# Side-chain requirements of a minibinder for a putative pre-16S rRNA nuclease

Target, a putative pre-16S rRNA nuclease from Betaproteobacteria: MTQFNTYDLKEIIEKKGSVLAFDLGIKKIGVAVGNNVLKTSRNLITFYSKNKNQRIEKIKQLVNEWQPVYLVLGLPLNQDLSANDTTKFCINTAKDIEKNINLPIFFVNENYSSTSAEEFIKDLGNKKQKNNNALVDQVAANIILQSHFNEVEKQMRSLDA

Starting design, a 63-residue minibinder: QPPVFMLLFFKPGGKLRAMFPPDLSDEELRQALRIFRSVEKLVKEVLREEREKEKEKEKEKEQ

The two are predicted to dock like this:
């Protein structure tokens, strides 16, 4: 039993433009950018923040630079699908973004994006790339954005049938 | 292997709306709903905490 208003969601996801996705951490945040027409995405940047004011200001800078039509945030959960402190942090961050930036926000429940990022880096055949935490965060954000685009494509295909 | 789905976090009041894949099995749908309920509970908690902070700020202004 799905609780969504397809009409509202369709209107938002059909806006053409750039999309920013974030792999949120308390100290550092991975960022990816994508094109929601082409359904492509790439790693962008990892940034550090000491507090929520710095975090929100940096996100505002990225929004000003990229002019995204909406935002995507990863939503981590425990393996048993229960919420944890990191989940609550992500929800609080979305609340802070909502108060400061007038854009729609999607969560993607991507429990294995960090694992997928680590597998991608491992497949590059460099055993020392595990120590590049900034790359992991950016790749995780990219995976989050691609998961969002894949889901959007499924929904639009189902509606066109 | 929980299903991937999208939640819209949205003004005003941070209402959640879910967009589940159309082809979920019964088990996948149960997992998605369990996740949605857990997130919805946390959103309500976050909003309640925010209202409590706003009440505290109003008391300080009256002093």

The site centers on a target strand running from Ile105 to Asn109. A binder strand pairs with it, the binder helix lies across target Leu81, Lys88 and Ile91, and a second binder strand and its loop approach target Glu151 and Gln155. All structures and binding effects are computed, and none has been tested experimentally. Each variant is compared with its parent, the best design up to that point.

## The strand pairing and its flanks

Mutating binder proline 21 to leucine and arginine 34 to lysine leaves predicted affinity essentially unchanged. Residue 21 trades packing on target Glu151 for packing on Lys154 and Gln155, while neither side chain at 34 makes a steady contact. The starting design remains the parent.

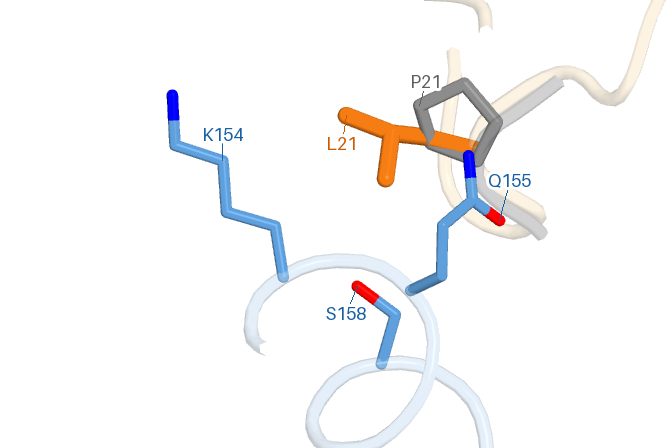
Proline 21 to leucine near target Lys154, Gln155 and Ser158, with the old binder overlaid on the new pose, the old side chain gray, the new one orange and target residues blue. In every panel, a dashed line is a polar contact in that particular model; the text counts only contacts that most of the models share.

With binder leucine 8 changed to isoleucine, predicted affinity falls. Leu8 only grazes target Ile105 and Phe106, whereas Ile8 packs on target Phe107 and forms a backbone hydrogen bond with it. These apparent gains do not explain the loss, and leucine is retained.

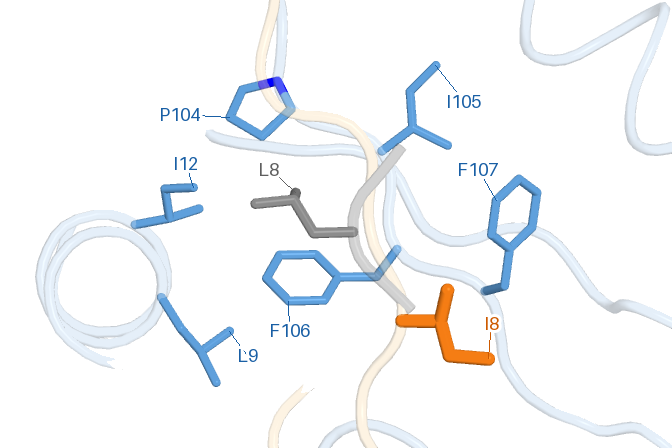
Leucine 8 to isoleucine beside target Ile105, Phe106 and Phe107.

Changing binder isoleucine 35 to tyrosine and valine 46 to glutamine is predicted to diminish binding. Tyr35 keeps the packing on target Leu77 and Leu81, reaches Asn109 and hydrogen-bonds to the Leu75 backbone. Gln46, however, touches only target Asn92, where valine also covered Lys88, Ile91 and Lys95. That lost packing may be the cost, although the mutations are not separated. Neither is kept.

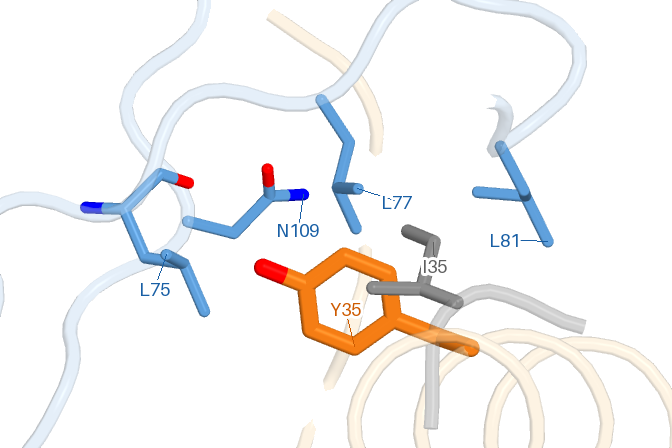
Isoleucine 35 to tyrosine among target Leu75, Leu77, Leu81 and Asn109.

The predicted effect of changing binder phenylalanine 36 to serine, leucine 42 to aspartate and valine 46 to aspartate is strongly negative. No reliable pose emerges, so the new contacts are unknown. In the parent, Phe36 has no steady target contact, but Leu42 and Val46 both cover target Ile91. Burying carboxylates against this nonpolar residue is plausibly costly, and the variant is dropped.

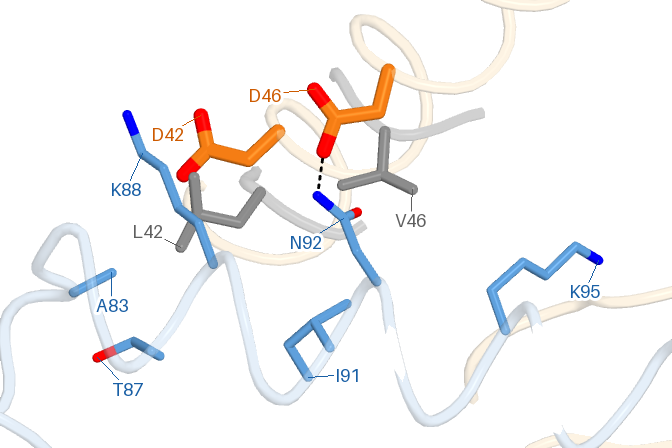
Leucine 42 to aspartate and valine 46 to aspartate, shown with target Lys88, Ile91 and Lys95.

## The second strand and neighboring loops

Predicted affinity falls when binder proline 22 becomes glutamate. Proline packs on target Ser158, which glutamate hardly reaches, and a new contact between binder Met19 and target Thr6 does not compensate. The rigid ring may also steady the loop. Proline stays.

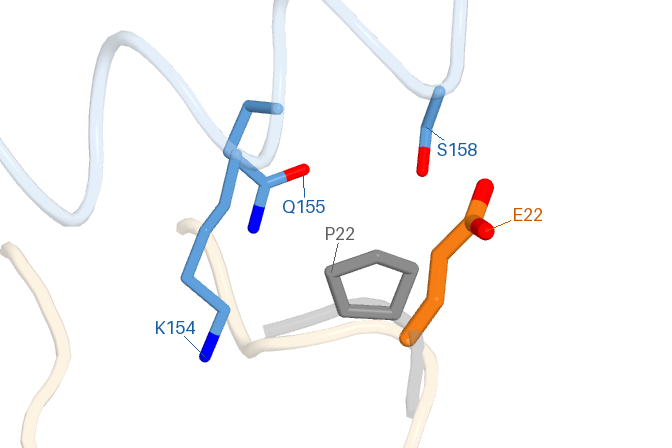
Proline 22 to glutamate near target Lys154, Gln155 and Ser158.

Mutating binder alanine 18 to leucine sharply lowers predicted affinity. Alanine lightly brushes target Thr2, Phe4 and Leu9, but leucine holds no steady contact, and binder Met19 loses its packing on target Gln155. The larger side chain may disturb the seating of this strand, so the parent stands.

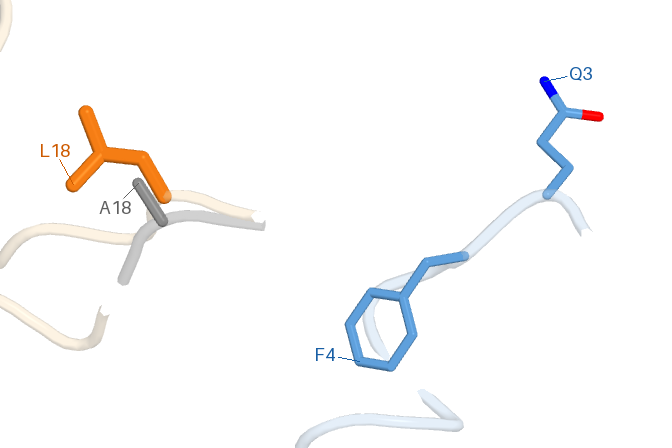
Alanine 18 to leucine beside target Gln3 and Phe4.

Changing binder phenylalanine 5 to methionine and methionine 19 to glutamine is predicted to boost binding. Residue 5 gives up its packing and backbone hydrogen bond with target Asn109 and rests on Glu151 instead. Residue 19 stays on target Leu9 and exchanges packing on Gln155 for a hydrogen bond from its own backbone. Binder Leu7 also gains packing on target Leu9 and Phe106. Neither mutation can be credited alone, and both enter the new parent.

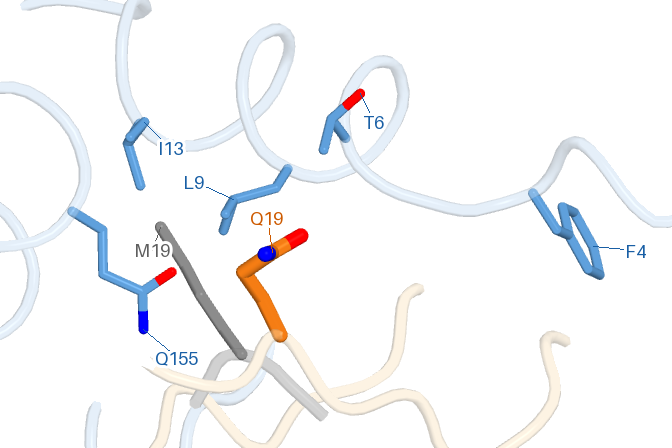
Methionine 19 to glutamine near target Thr6, Leu9 and Gln155.

When binder proline 21 becomes serine, predicted affinity rises. Proline in this parent scarcely meets target Glu151 and Gln155, whereas serine hydrogen-bonds to Glu151. Binder Val4 now packs on target Ser147 and Glu151, Met5 leaves Glu151, and the binder Phe20 backbone bonds to target Gln155. A small hydrogen-bond donor seems to suit the carboxylate, offering something the earlier leucine could not. This variant becomes the parent.

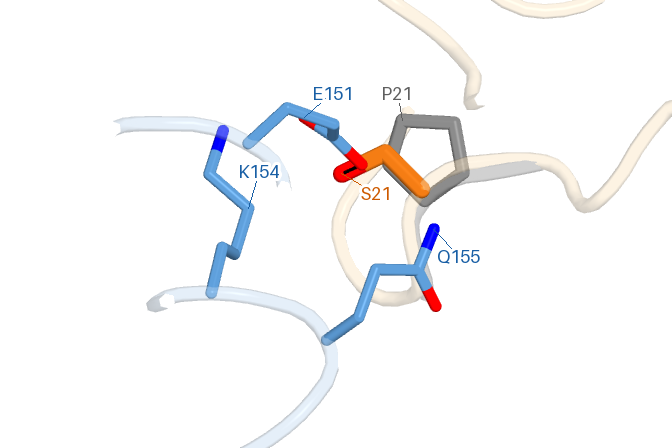
Proline 21 to serine beside target Glu151, Lys154 and Gln155.

## The helix and the first strand

Together, binder arginine 17 to glutamine, arginine 34 to proline and leucine 42 to tyrosine are predicted to diminish binding greatly. Residue 17 swaps packing on target Phe4 for a hydrogen bond to Asp8. Pro34 loses the hydrogen bond that arginine makes in this parent to the target Asp80 backbone, and Tyr42 loses target Thr87. Proline also tends to disrupt helices, making it a likely but unproven cause. All three are discarded.

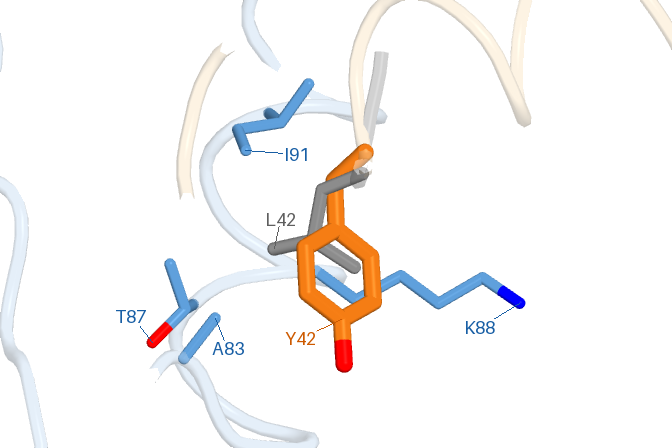
Leucine 42 to tyrosine against target Ala83, Thr87, Lys88 and Ile91.

Predicted affinity falls steeply with binder glutamine 1 to asparagine and leucine 8 to arginine. Asn1 loses the contacts with target Gln146 and Asn150. Leu8, which in this parent packs on target Phe107 and pairs with its backbone, gives way to an arginine lying on target Leu9 and Phe106, and the pose shifts. Disrupted strand pairing probably contributes, though residue 1 may too. Neither change is retained.

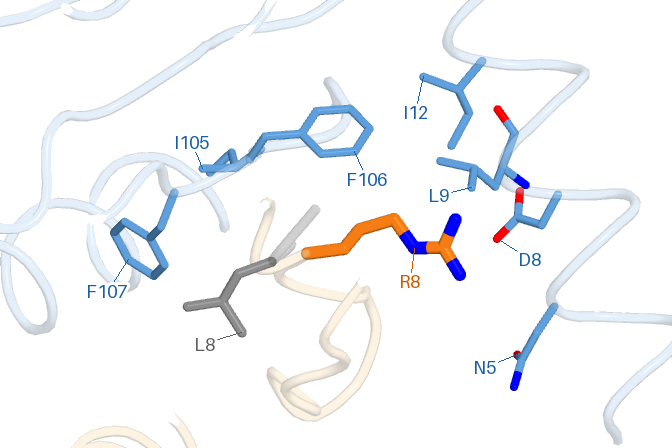
Leucine 8 to arginine near target Leu9, Phe106 and Phe107.

The predicted effect of binder phenylalanine 36 to tyrosine is neutral. Neither ring contacts the target steadily, so the added hydroxyl appears to have no partner there. The parent is unchanged.

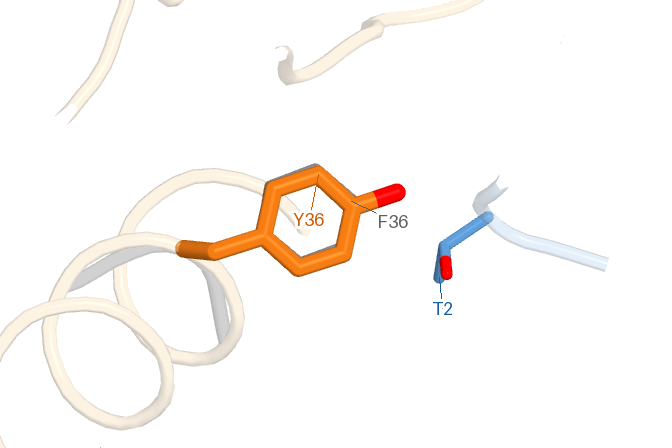
Phenylalanine 36 to tyrosine, shown with target Thr2.

Mutating binder leucine 8 to tyrosine is predicted to diminish binding. Like arginine, tyrosine abandons target Phe107 for Leu9 and Phe106. The pose shifts, and binder Leu7 loses its packing on those two residues. The side chain at 8 thus appears to influence how the whole strand sits, and leucine remains.

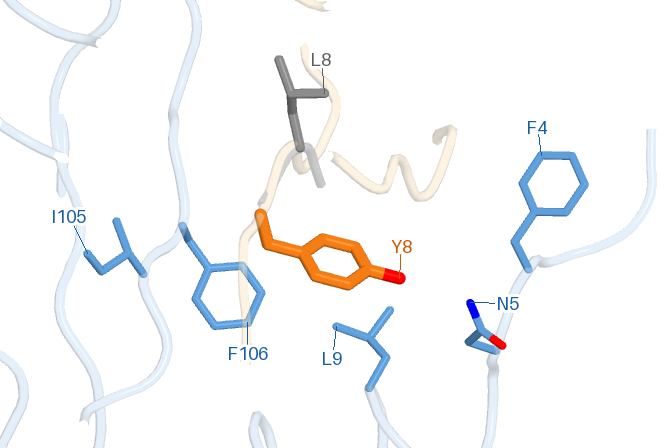
Leucine 8 to tyrosine near target Leu9, Ile105 and Phe106, with the old binder overlaid on the new pose.

For binder leucine 7 to glutamine, the predicted effect is negative. Leucine packs among target Leu9, Phe106, Glu151, Val152 and Gln155. Glutamine keeps most of these and hydrogen-bonds to target His148, but loses Val152. One hydrogen bond probably cannot repay the burial of an amide among nonpolar side chains, and the mutation is dropped.

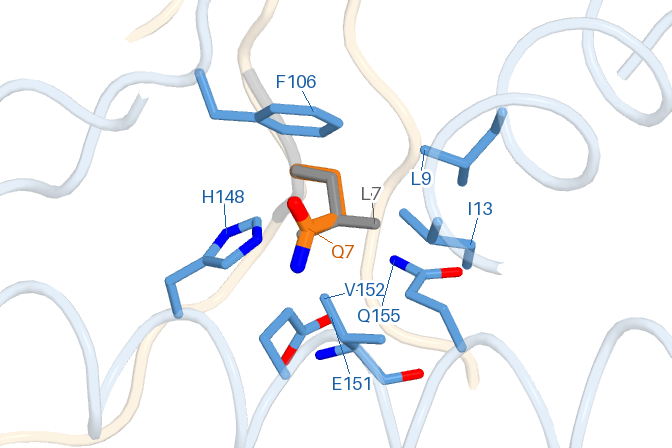
Leucine 7 to glutamine among target Leu9, Phe106, His148 and Val152.

Predicted affinity holds steady when binder glutamate 45 becomes isoleucine. The salt bridge and packing with target Lys88 give way to a glancing contact. This ion pair seems to contribute little, as is common for those exposed to water. The parent keeps its glutamate.

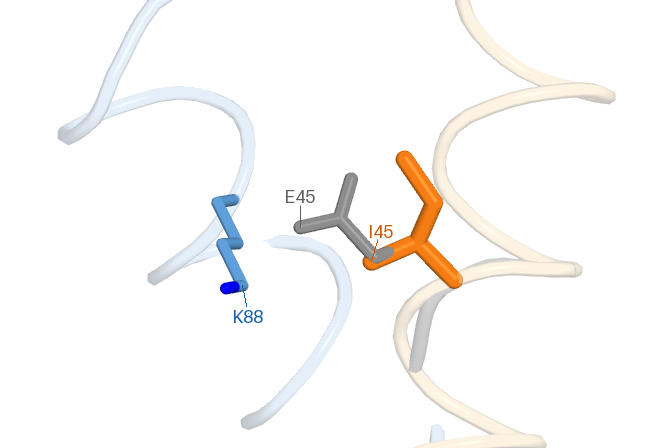
Glutamate 45 to isoleucine beside target Lys88.

## The surfaces around target Phe107 and Val108

With binder valine 4 to leucine, phenylalanine 9 to valine and phenylalanine 36 to tyrosine, predicted affinity rises. Leu4 keeps target Ser147 and Glu151 and extends to Val108. Val9, a residue well suited to strands, keeps target Phe106 and exchanges Leu9 for Pro104. Tyr36 only skims target Thr2, and binder Val39 gains packing on target Phe107. Since Tyr36 alone was neutral, the gain probably comes from position 4, position 9 or both. All three are carried forward.

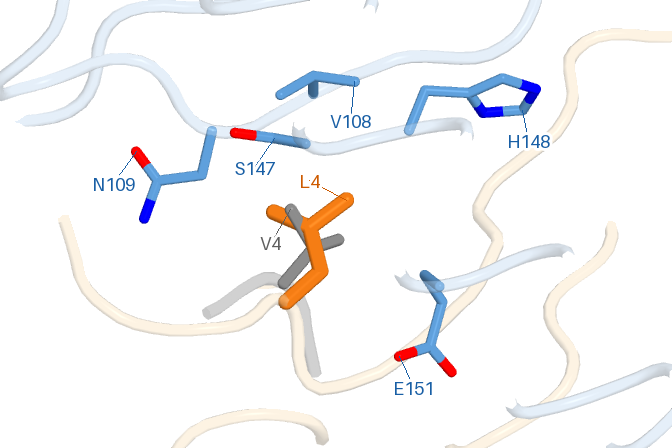
Valine 4 to leucine near target Val108, Ser147 and Glu151.

Changing binder leucine 8 to phenylalanine and valine 39 to tryptophan has a strongly negative predicted effect. Phe8 preserves the packing and backbone bond with target Phe107, and Trp39 adds target Leu77 and Asn109 to valine's contacts with Leu75 and Phe107. Yet binder Leu16, Gln31 and Ile35 lose their packing on target Phe107, Leu81 and Leu77, respectively. The larger rings may crowd out their neighbors, though either could be responsible. Neither is kept.

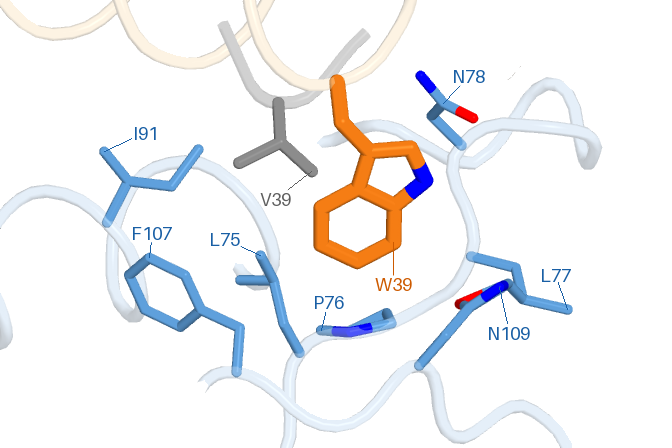
Valine 39 to tryptophan among target Leu75, Leu77, Phe107 and Asn109.

## The assembled interface

The best design carries Leu4, Met5, Val9, Gln19, Ser21 and Tyr36. Its interface is modeled with confidence, and its predicted affinity is far above that of the starting design.

Final design: QPPLMMLLVFKPGGKLRAQFSPDLSDEELRQALRIYRSVEKLVKEVLREEREKEKEKEKEKEQ

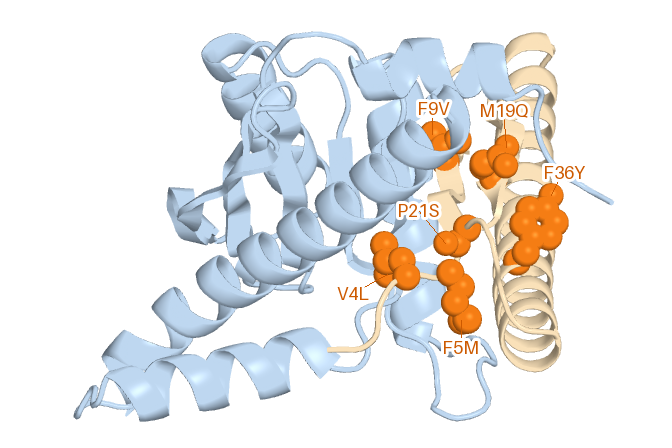
The final complex, with the target pale blue, the binder pale orange and side chains that differ from the start as orange spheres.

The predictions favor a binder strand paired through Leu8 and Phe10 with the backbone of target Phe107 and Ile105. Leucine is preferred at 8 over every replacement tried, and at 7, facing target Leu9, Phe106 and Val152, over glutamine. Leu4 and Val9 are favored as a combination, as are Met5 and Gln19. Around the second strand, the models prefer a small alanine at 18, a serine at 21 bonded to target Glu151, and proline at 22 against target Ser158.

On the helix, the predictions favor aliphatic side chains: Ile35 and Val39 against target Leu75, Leu77 and Leu81, and Leu42 and Val46 over target Ile91. This evidence comes from combined mutations and is therefore less specific. Positions 36 and 45 tolerate some change. The models argue against polar or charged residues on the nonpolar patches, proline within the helix, and extra bulk at 8, 18 or 39, even where it adds contacts.